Substitutions in a minibinder against a CesT family chaperone

The target was a CesT family type III secretion chaperone from Succinatimonas hippei.

Target sequence: MQNQYLNALCNFLGIDCNCENDGIAILNYEGRDLVFSFNPAENSYLLQYSLGSVAEIKSAFVYRKLLSANFLRLGTYGASYALDERNEEILVNYEIALTGLSVEDFLSELAKFLKITQQCKKDFKNLLSCLTDSLSKASAQTEKQDTTQWLNV

Starting binder sequence: MEVSVESLKKAIKSFIKAKKEGENVAEMAKRLSEIRNLFKKLKEAGLLTEEEEKKFEKAINSMKLMILVKAASSQ

The predicted pose of the binder on its target:
Amino acid sequence: MQNQYLNALCNFLGIDCNCENDGIAILNYEGRDLVFSFNPAENSYLLQYSLGSVAEIKSAFVYRKLLSANFLRLGTYGASYALDERNEEILVNYEIALTGLSVEDFLSELAKFLKITQQCKKDFKNLLSCLTDSLSKASAQTEKQDTTQWLNV
Amino acid sequence: MEVSVESLKKAIKSFIKAKKEGENVAEMAKRLSEIRNLFKKLKEAGLLTEEEEKKFEKAINSMKLMILVKAASSQ
Repeated sequence: MQNQYLNALCNFLGIDCNCENDGIAILNYEGRDLVFSFNPAENSYLLQYSLGSVAEIKSAFVYRKLLSANFLRLGTYGASYALDERNEEILVNYEIALTGLSVEDFLSELAKFLKITQQCKKDFKNLLSCLTDSLSKASAQTEKQDTTQWLNV
Repeated sequence: MEVSVESLKKAIKSFIKAKKEGENVAEMAKRLSEIRNLFKKLKEAGLLTEEEEKKFEKAINSMKLMILVKAASSQ
């Protein structure tokens, strides 16, 4: 049986209630995947949103800043950063407990998460820009040499 | 309103611009209603590939979620 929460979301969106497959529903928001994973043991939805790739910038500094933001969720506005290491992507996660939650409150929590995702996306983009700018300044004196150096490895 | 893929793309771009400029929820909903009507007409006319149909459907769903977020932000 499909739960009332995704049914309400599907009705709001005007789509078929068949969007959930094996407890997972995938939508698009602002050009990126928004994933709903139902956890029957906790009676909750885990929401995930992709922020972007770290495949080209694998930096301990970036990972440290993301971990620091997770401290008491103060830097994530109540969500949490995560690394999908297989795809080398940064995600933001948020859990919605369903016990005692109205459909209207579920949609309100989803809206809250969607606002958080866009702020985290800006923060992540700014973090990568800061690192890229620092690398550009450092490499301005030794440009060109960095590309040939990896060929020697 | 012209029923074409180009008109649908223009309407979507206009929706995104209006969102960034802070247009109210009621006006945003009107824009989305027009976008959905254009999409429906293009589907019925067979003017969309299967890939385009899925792409625009995802975009329309995303725009509806944007309206949900904007409505909640008035709290």

Every structure and binding outcome described here came from computation, not from experiment.

The first variant changed the binder's E to A at position 34 and M to R at position 66. E34, in helix 2, had no consistent target contact, while M66, in helix 3, lay against target Y29 and E30. Computed binding went down, and the starting design remained the current lead. The variant could not be placed reliably on the target. Arginine might seem a good partner for a glutamate, but methionine may have suited the neighboring aromatic ring better.

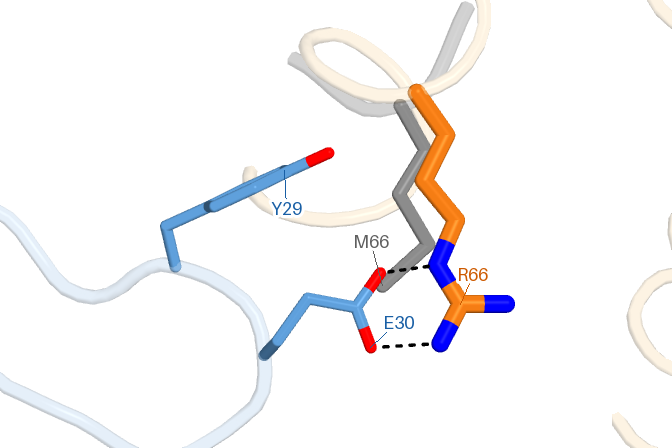
M to R at position 66 beside target Y29 and E30, with the old side chain gray, the new one orange and target residues blue. Only one of the repeated predictions is pictured each time, with dashes for its possible hydrogen bonds; only those that persist from model to model count as bonds in the text.

Next came S to L at position 62 and V to F at position 69, both in helix 3. S62 hydrogen bonded to the backbone of target E30, and V69 touched target A111 and L114. The pair came out behind in the prediction, with no dependable bound structure. Leucine cannot replace a hydroxyl's hydrogen bond, and phenylalanine may have been too large, so either could have been responsible.

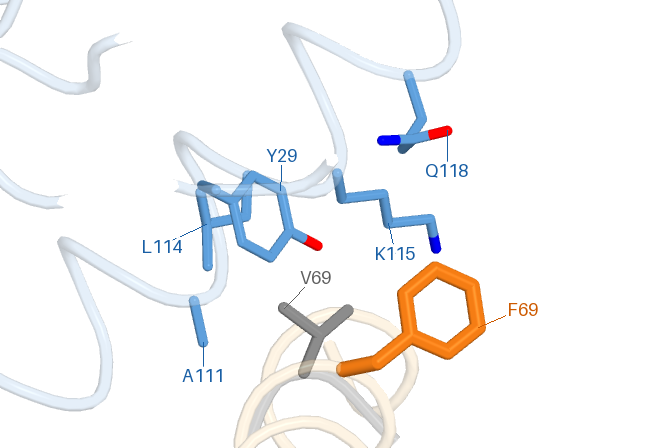
V to F at position 69, with target Y29, A111, L114 and K115.

Another variant combined R to Q at position 36, in helix 2, with S to D at position 73, in helix 3. R36 only grazed target L13 and G14, as S73 did target K115. Computed binding went up, making this the current lead. Q36 had no steady partner, but D73 rested against target K115 and formed a salt bridge. That charge pair was a plausible source of the gain, though neither substitution was tested alone.

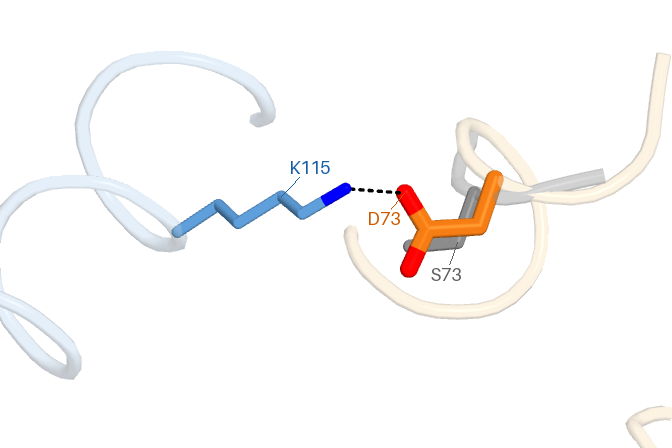
S to D at position 73, with target K115.

On that background came L to V at position 65 and D to E at position 73. L65, in helix 3, sat among target L13, Y29 and L114, and D73 held the new salt bridge. These substitutions were predicted to diminish binding sharply, and no clear placement emerged. Glutamate keeps the negative charge, so the likelier cause was valine, which reaches less far into a hydrophobic patch and favors helices less than leucine does.

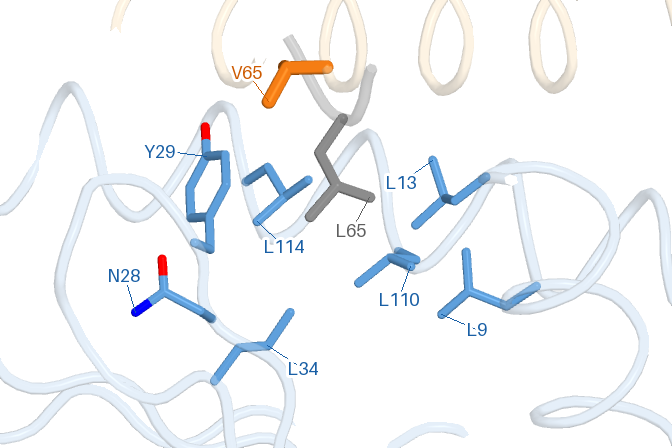
L to V at position 65, among target residues including L13, Y29 and L114.

Two helix 3 substitutions followed, N to Y at position 61 and V to Y at position 69. N61 brushed target L13 and I15, while V69 now leaned on target L114 and K115. The variant came out far behind in the prediction. Its binding geometry was uncertain, but one or both rings may have lacked room, consistent with the earlier phenylalanine at position 69.

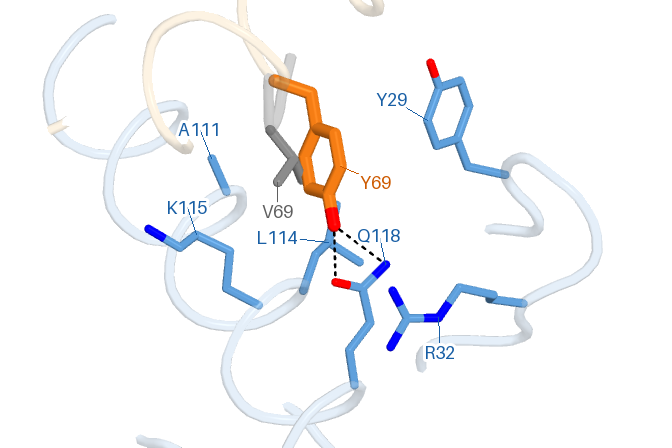
V to Y at position 69, with target Y29, A111, L114 and K115.

The next pair was M to L at position 66 and L to E at position 68. M66 contacted target Y29 and E30, and L68, also in helix 3, nestled against target F12, L110 and A111. Computed binding went down steeply, leaving no trustworthy model of the complex. Burying a carboxylate among nonpolar side chains is costly, which made E68 the stronger suspect.

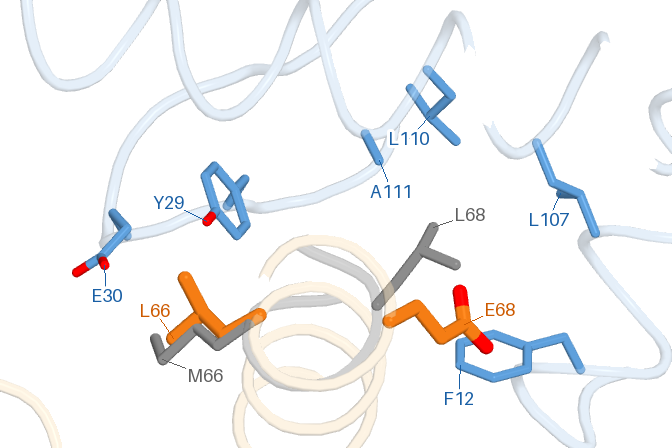
L to E at position 68 and M to L at position 66, laid onto the earlier design's pose, with target F12, Y29, E30 and L110.

Then came L to I at position 65 with A to S at position 72. L65 met target L13, Y29 and L114, whereas A72, near the end of helix 3, scarcely reached target A111. This was predicted to diminish binding, and the binder's placement was unresolved. Isoleucine matches leucine in size but branches nearer the backbone, as valine does, so shape may have mattered here. The serine could also have contributed.

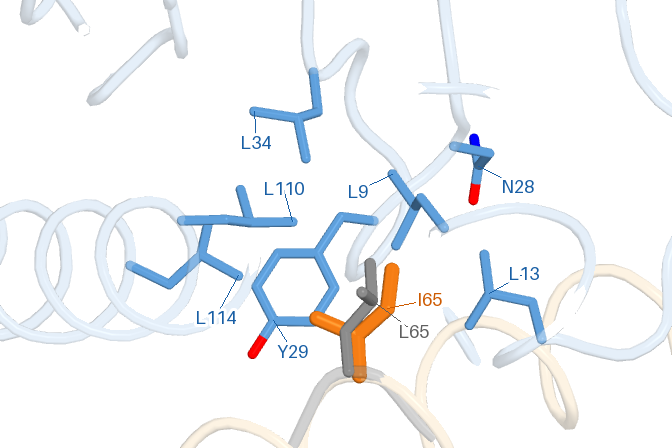
L to I at position 65, among target residues including L13, Y29 and L114.

A single substitution, L to A at position 68, changed the side chain that touched target F12, L110 and A111. It came out far behind the current lead in the prediction. No reliable complex was obtained, but this time the effect belonged to one position. Since alanine adds no charge, the site apparently needed enough nonpolar bulk to cover that patch.

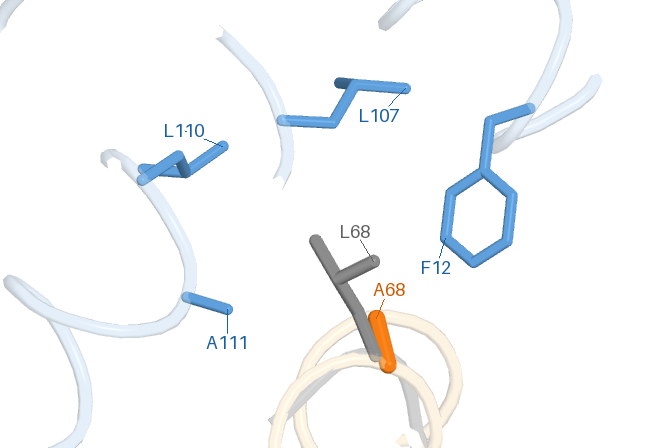
L to A at position 68, with target F12, L107, L110 and A111.

S to K at position 62 was also tried alone, replacing the serine bonded to the backbone of target E30. Computed binding went down by a wide margin, with no convincing bound arrangement. The nearby glutamate evidently did not make lysine a good fit. As with leucine, the position probably preferred a small side chain that could hydrogen bond at close range.

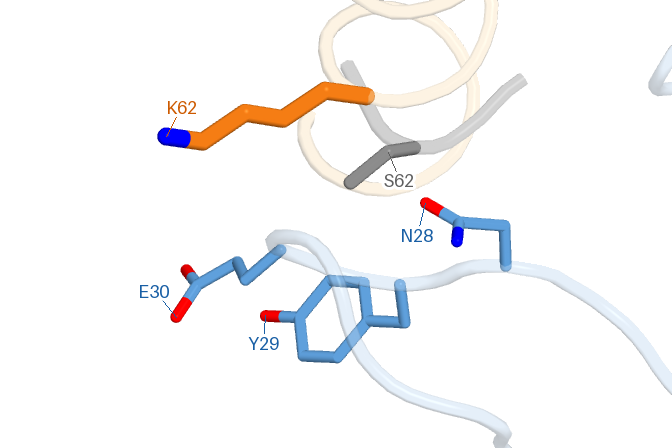
S to K at position 62, with target N28, Y29 and E30.

The following variant carried K to G at position 64 and A to I at position 71, both in helix 3. K64 lay against target F12 and L13 and bonded to the latter's backbone, while A71 had no regular contact. The pair was predicted to boost binding and became the current lead. G64 only skimmed the target, I71 reached target F12, and binder Q36 gained a hydrogen bond to the backbone of target L13, although binder M66 lost target Y29. Removing the lysine may have let helix 2 approach while isoleucine added nonpolar contact, but their contributions were not separated.

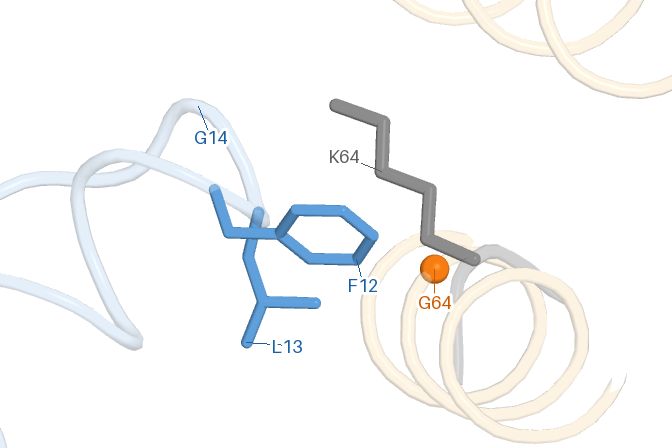
K to G at position 64, with target F12, L13 and G14.

To this were added K to R at position 58 and N to S at position 61. In helix 3, K58 touched target N28 and N61 touched target I15. Computed binding went up strongly, and both substitutions were carried forward. R58 hydrogen bonded to target N28 through its backbone and side chain and formed a salt bridge with target D33, while S61 bonded to the backbone of target N28. Binder Q36 also gained a bond to the backbone of target F12 and contact with target L13 and G14. Together, the changes seemed to seat the binder more closely along the target's strand.

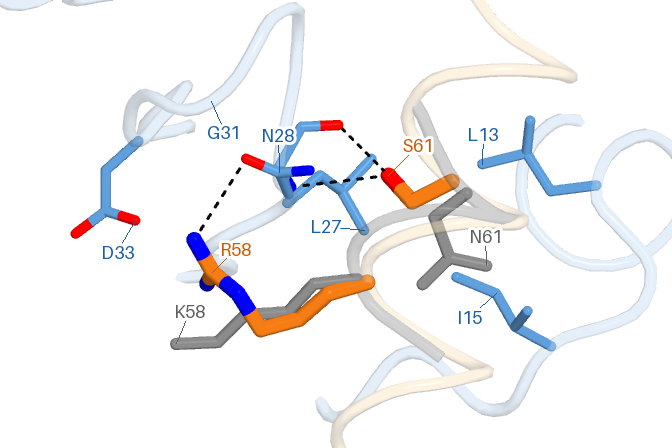
N to S at position 61 and K to R at position 58, with target I15, L27, N28 and D33.

R to F at position 58 was then paired with G to D at position 64. R58 engaged target N28 and D33, and G64 lay lightly against target F12 and L13. The variant came out far behind in the prediction and had no well-defined placement. Phenylalanine cannot make arginine's polar side-chain contacts, and aspartate would put a charge beside nonpolar residues. Either could explain the loss.

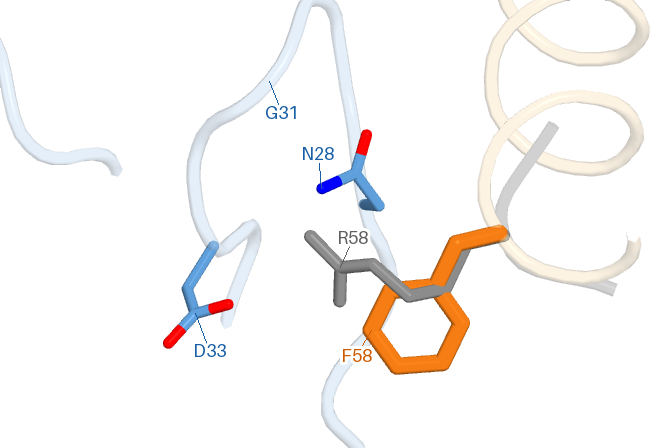
R to F at position 58, with target N28, G31 and D33.

S to T at position 62 came next. By now the serine touched target N28, shared a backbone hydrogen bond with it, and still bonded to the backbone of target E30. Computed binding was essentially unchanged, so serine stayed. T62 hydrogen bonded to both target residues, but binder R58 lost its bonds to target N28, and binder K19, in helix 1, lost a salt bridge with target E30. A small hydroxyl side chain appeared sufficient, with gains and losses roughly cancelling.

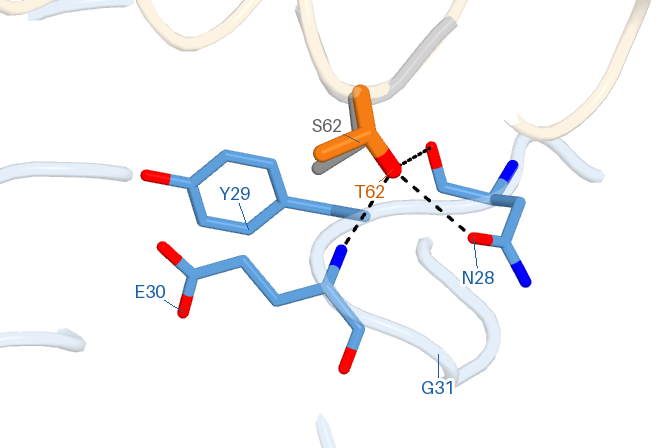
S to T at position 62, with target N28, Y29, E30 and G31.

Another variant brought E to N at position 57 and G to I at position 64. E57, in helix 3, rested on target I15 near the like charge of target D16, and G64 grazed target F12 and L13. The pair was predicted to diminish binding greatly. N57 made no lasting contact. I64 pressed against target F12 and L13, but binder Q36 lost its hydrogen bonds to both backbones. Bulk at position 64 may have kept the glutamine away, as the original lysine perhaps had.

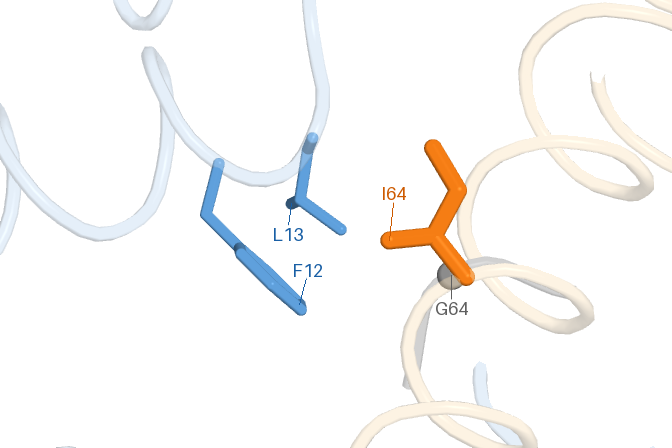
G to I at position 64, with target F12 and L13.

E to H at position 57 was tried with S to L at position 61, replacing the glutamate on target I15 and the serine bonded to the backbone of target N28. Computed binding went down heavily. H57 hardly reached target D16, L61 traded the hydrogen bond for contact with target I15, and binder Q36 lost its bond to target F12 and its packing against target L13 and G14. Like the earlier tyrosine, leucine may have been too bulky at position 61, outweighing any relief of charge repulsion.

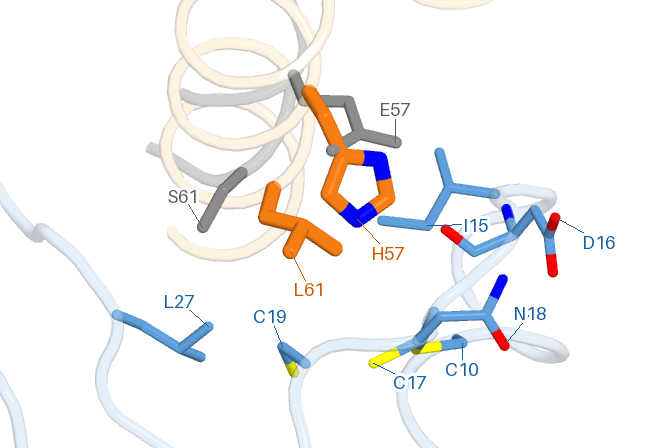
S to L at position 61 and E to H at position 57, with target I15, D16 and L27.

I to Y at position 60 altered another helix 3 residue lying on target I15. It came out behind in the prediction. Y60 kept that contact, yet binder Q36 lost its hydrogen bonds to the backbone of target F12 and L13. The larger ring probably disturbed how helix 2 met the target.

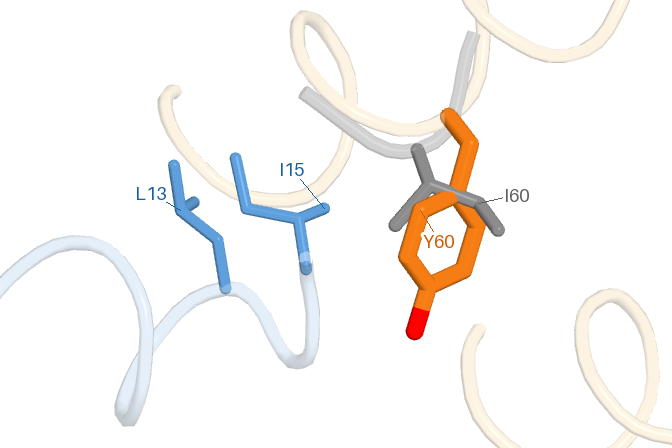
I to Y at position 60, with target L13 and I15.

I to V at position 67 shortened a helix 3 side chain that rested against target F12. This came out ahead in the prediction and became the current lead. V67 only just reached target F12, and the salt bridge between binder K19 and target E30 disappeared, so the contacts did not explain the gain.

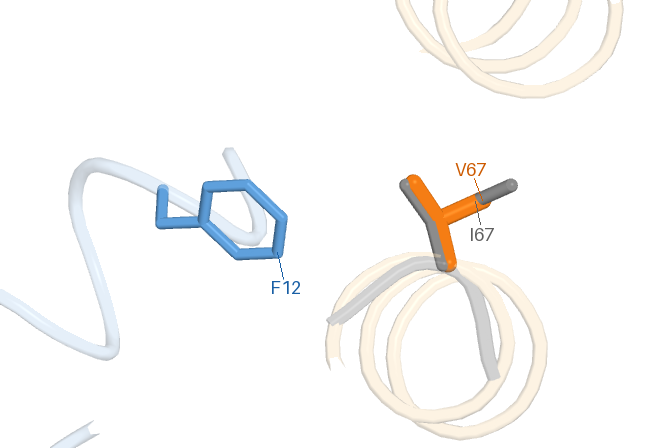
I to V at position 67, with target F12.

N to D at position 24, in a binder loop, was combined with E to R at position 53, in helix 3. Neither original residue had a persistent target contact. Computed binding held about level, and the current lead was kept. The new residues also stayed clear of the target, which probably explained the indifference, although binder K43, in helix 2, lost a salt bridge with target D16.

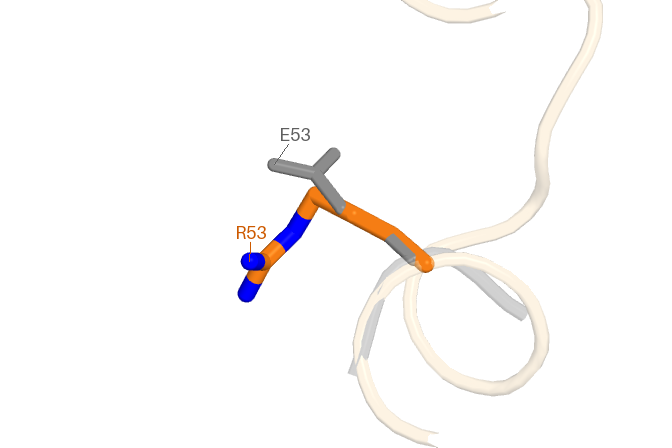
E to R at position 53, with no target residue close enough to be drawn.

The best design overall carried Q36, R58, S61, G64, V67, I71 and D73, and it came out far ahead of the start in the prediction, with a confidently modelled interface.

Final binder sequence: MEVSVESLKKAIKSFIKAKKEGENVAEMAKRLSEIQNLFKKLKEAGLLTEEEEKKFERAISSMGLMVLVKIADSQ

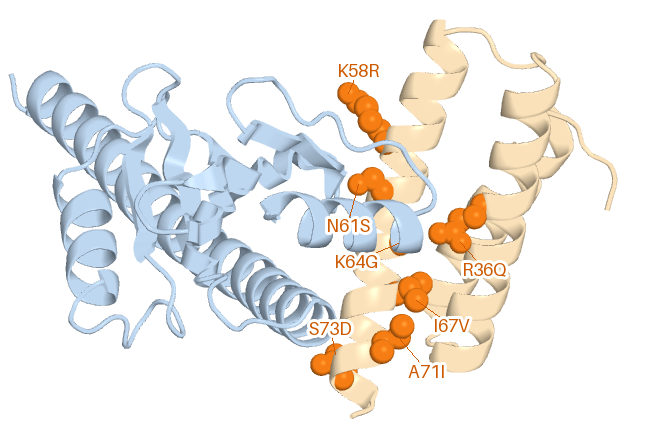
The whole final complex, with the target pale blue, the binder pale orange and side chains that differ from the start as orange spheres.

The predictions favored a hydrophobic face on binder helix 3, with L65 against target L13, Y29 and L114, L68 against target F12, L107 and L110, a compact V69 against target L114 and K115, and I71 on target F12. Beside it they favored close polar contacts: R58 and S61 bonded to target N28, serine or threonine at position 62 bonded to the backbone of target E30, and Q36 reaching the backbone of target F12 and L13, apparently helped by glycine at position 64. Binder I60 covered target I15, while binder D73 and K43 paired with target K115 and D16, respectively.

The clearest things to avoid, each tested alone, were alanine at binder position 68, lysine at 62 and tyrosine at 60. With less certainty, paired substitutions argued against valine or isoleucine at 65, aromatic rings at 58 or 69, bulk at 61 or 64, and negative charge at 64 or 68. Overall, the predictions favored well-fitted nonpolar side chains on the hydrophobic patch and small residues where the binder approached the target's backbone.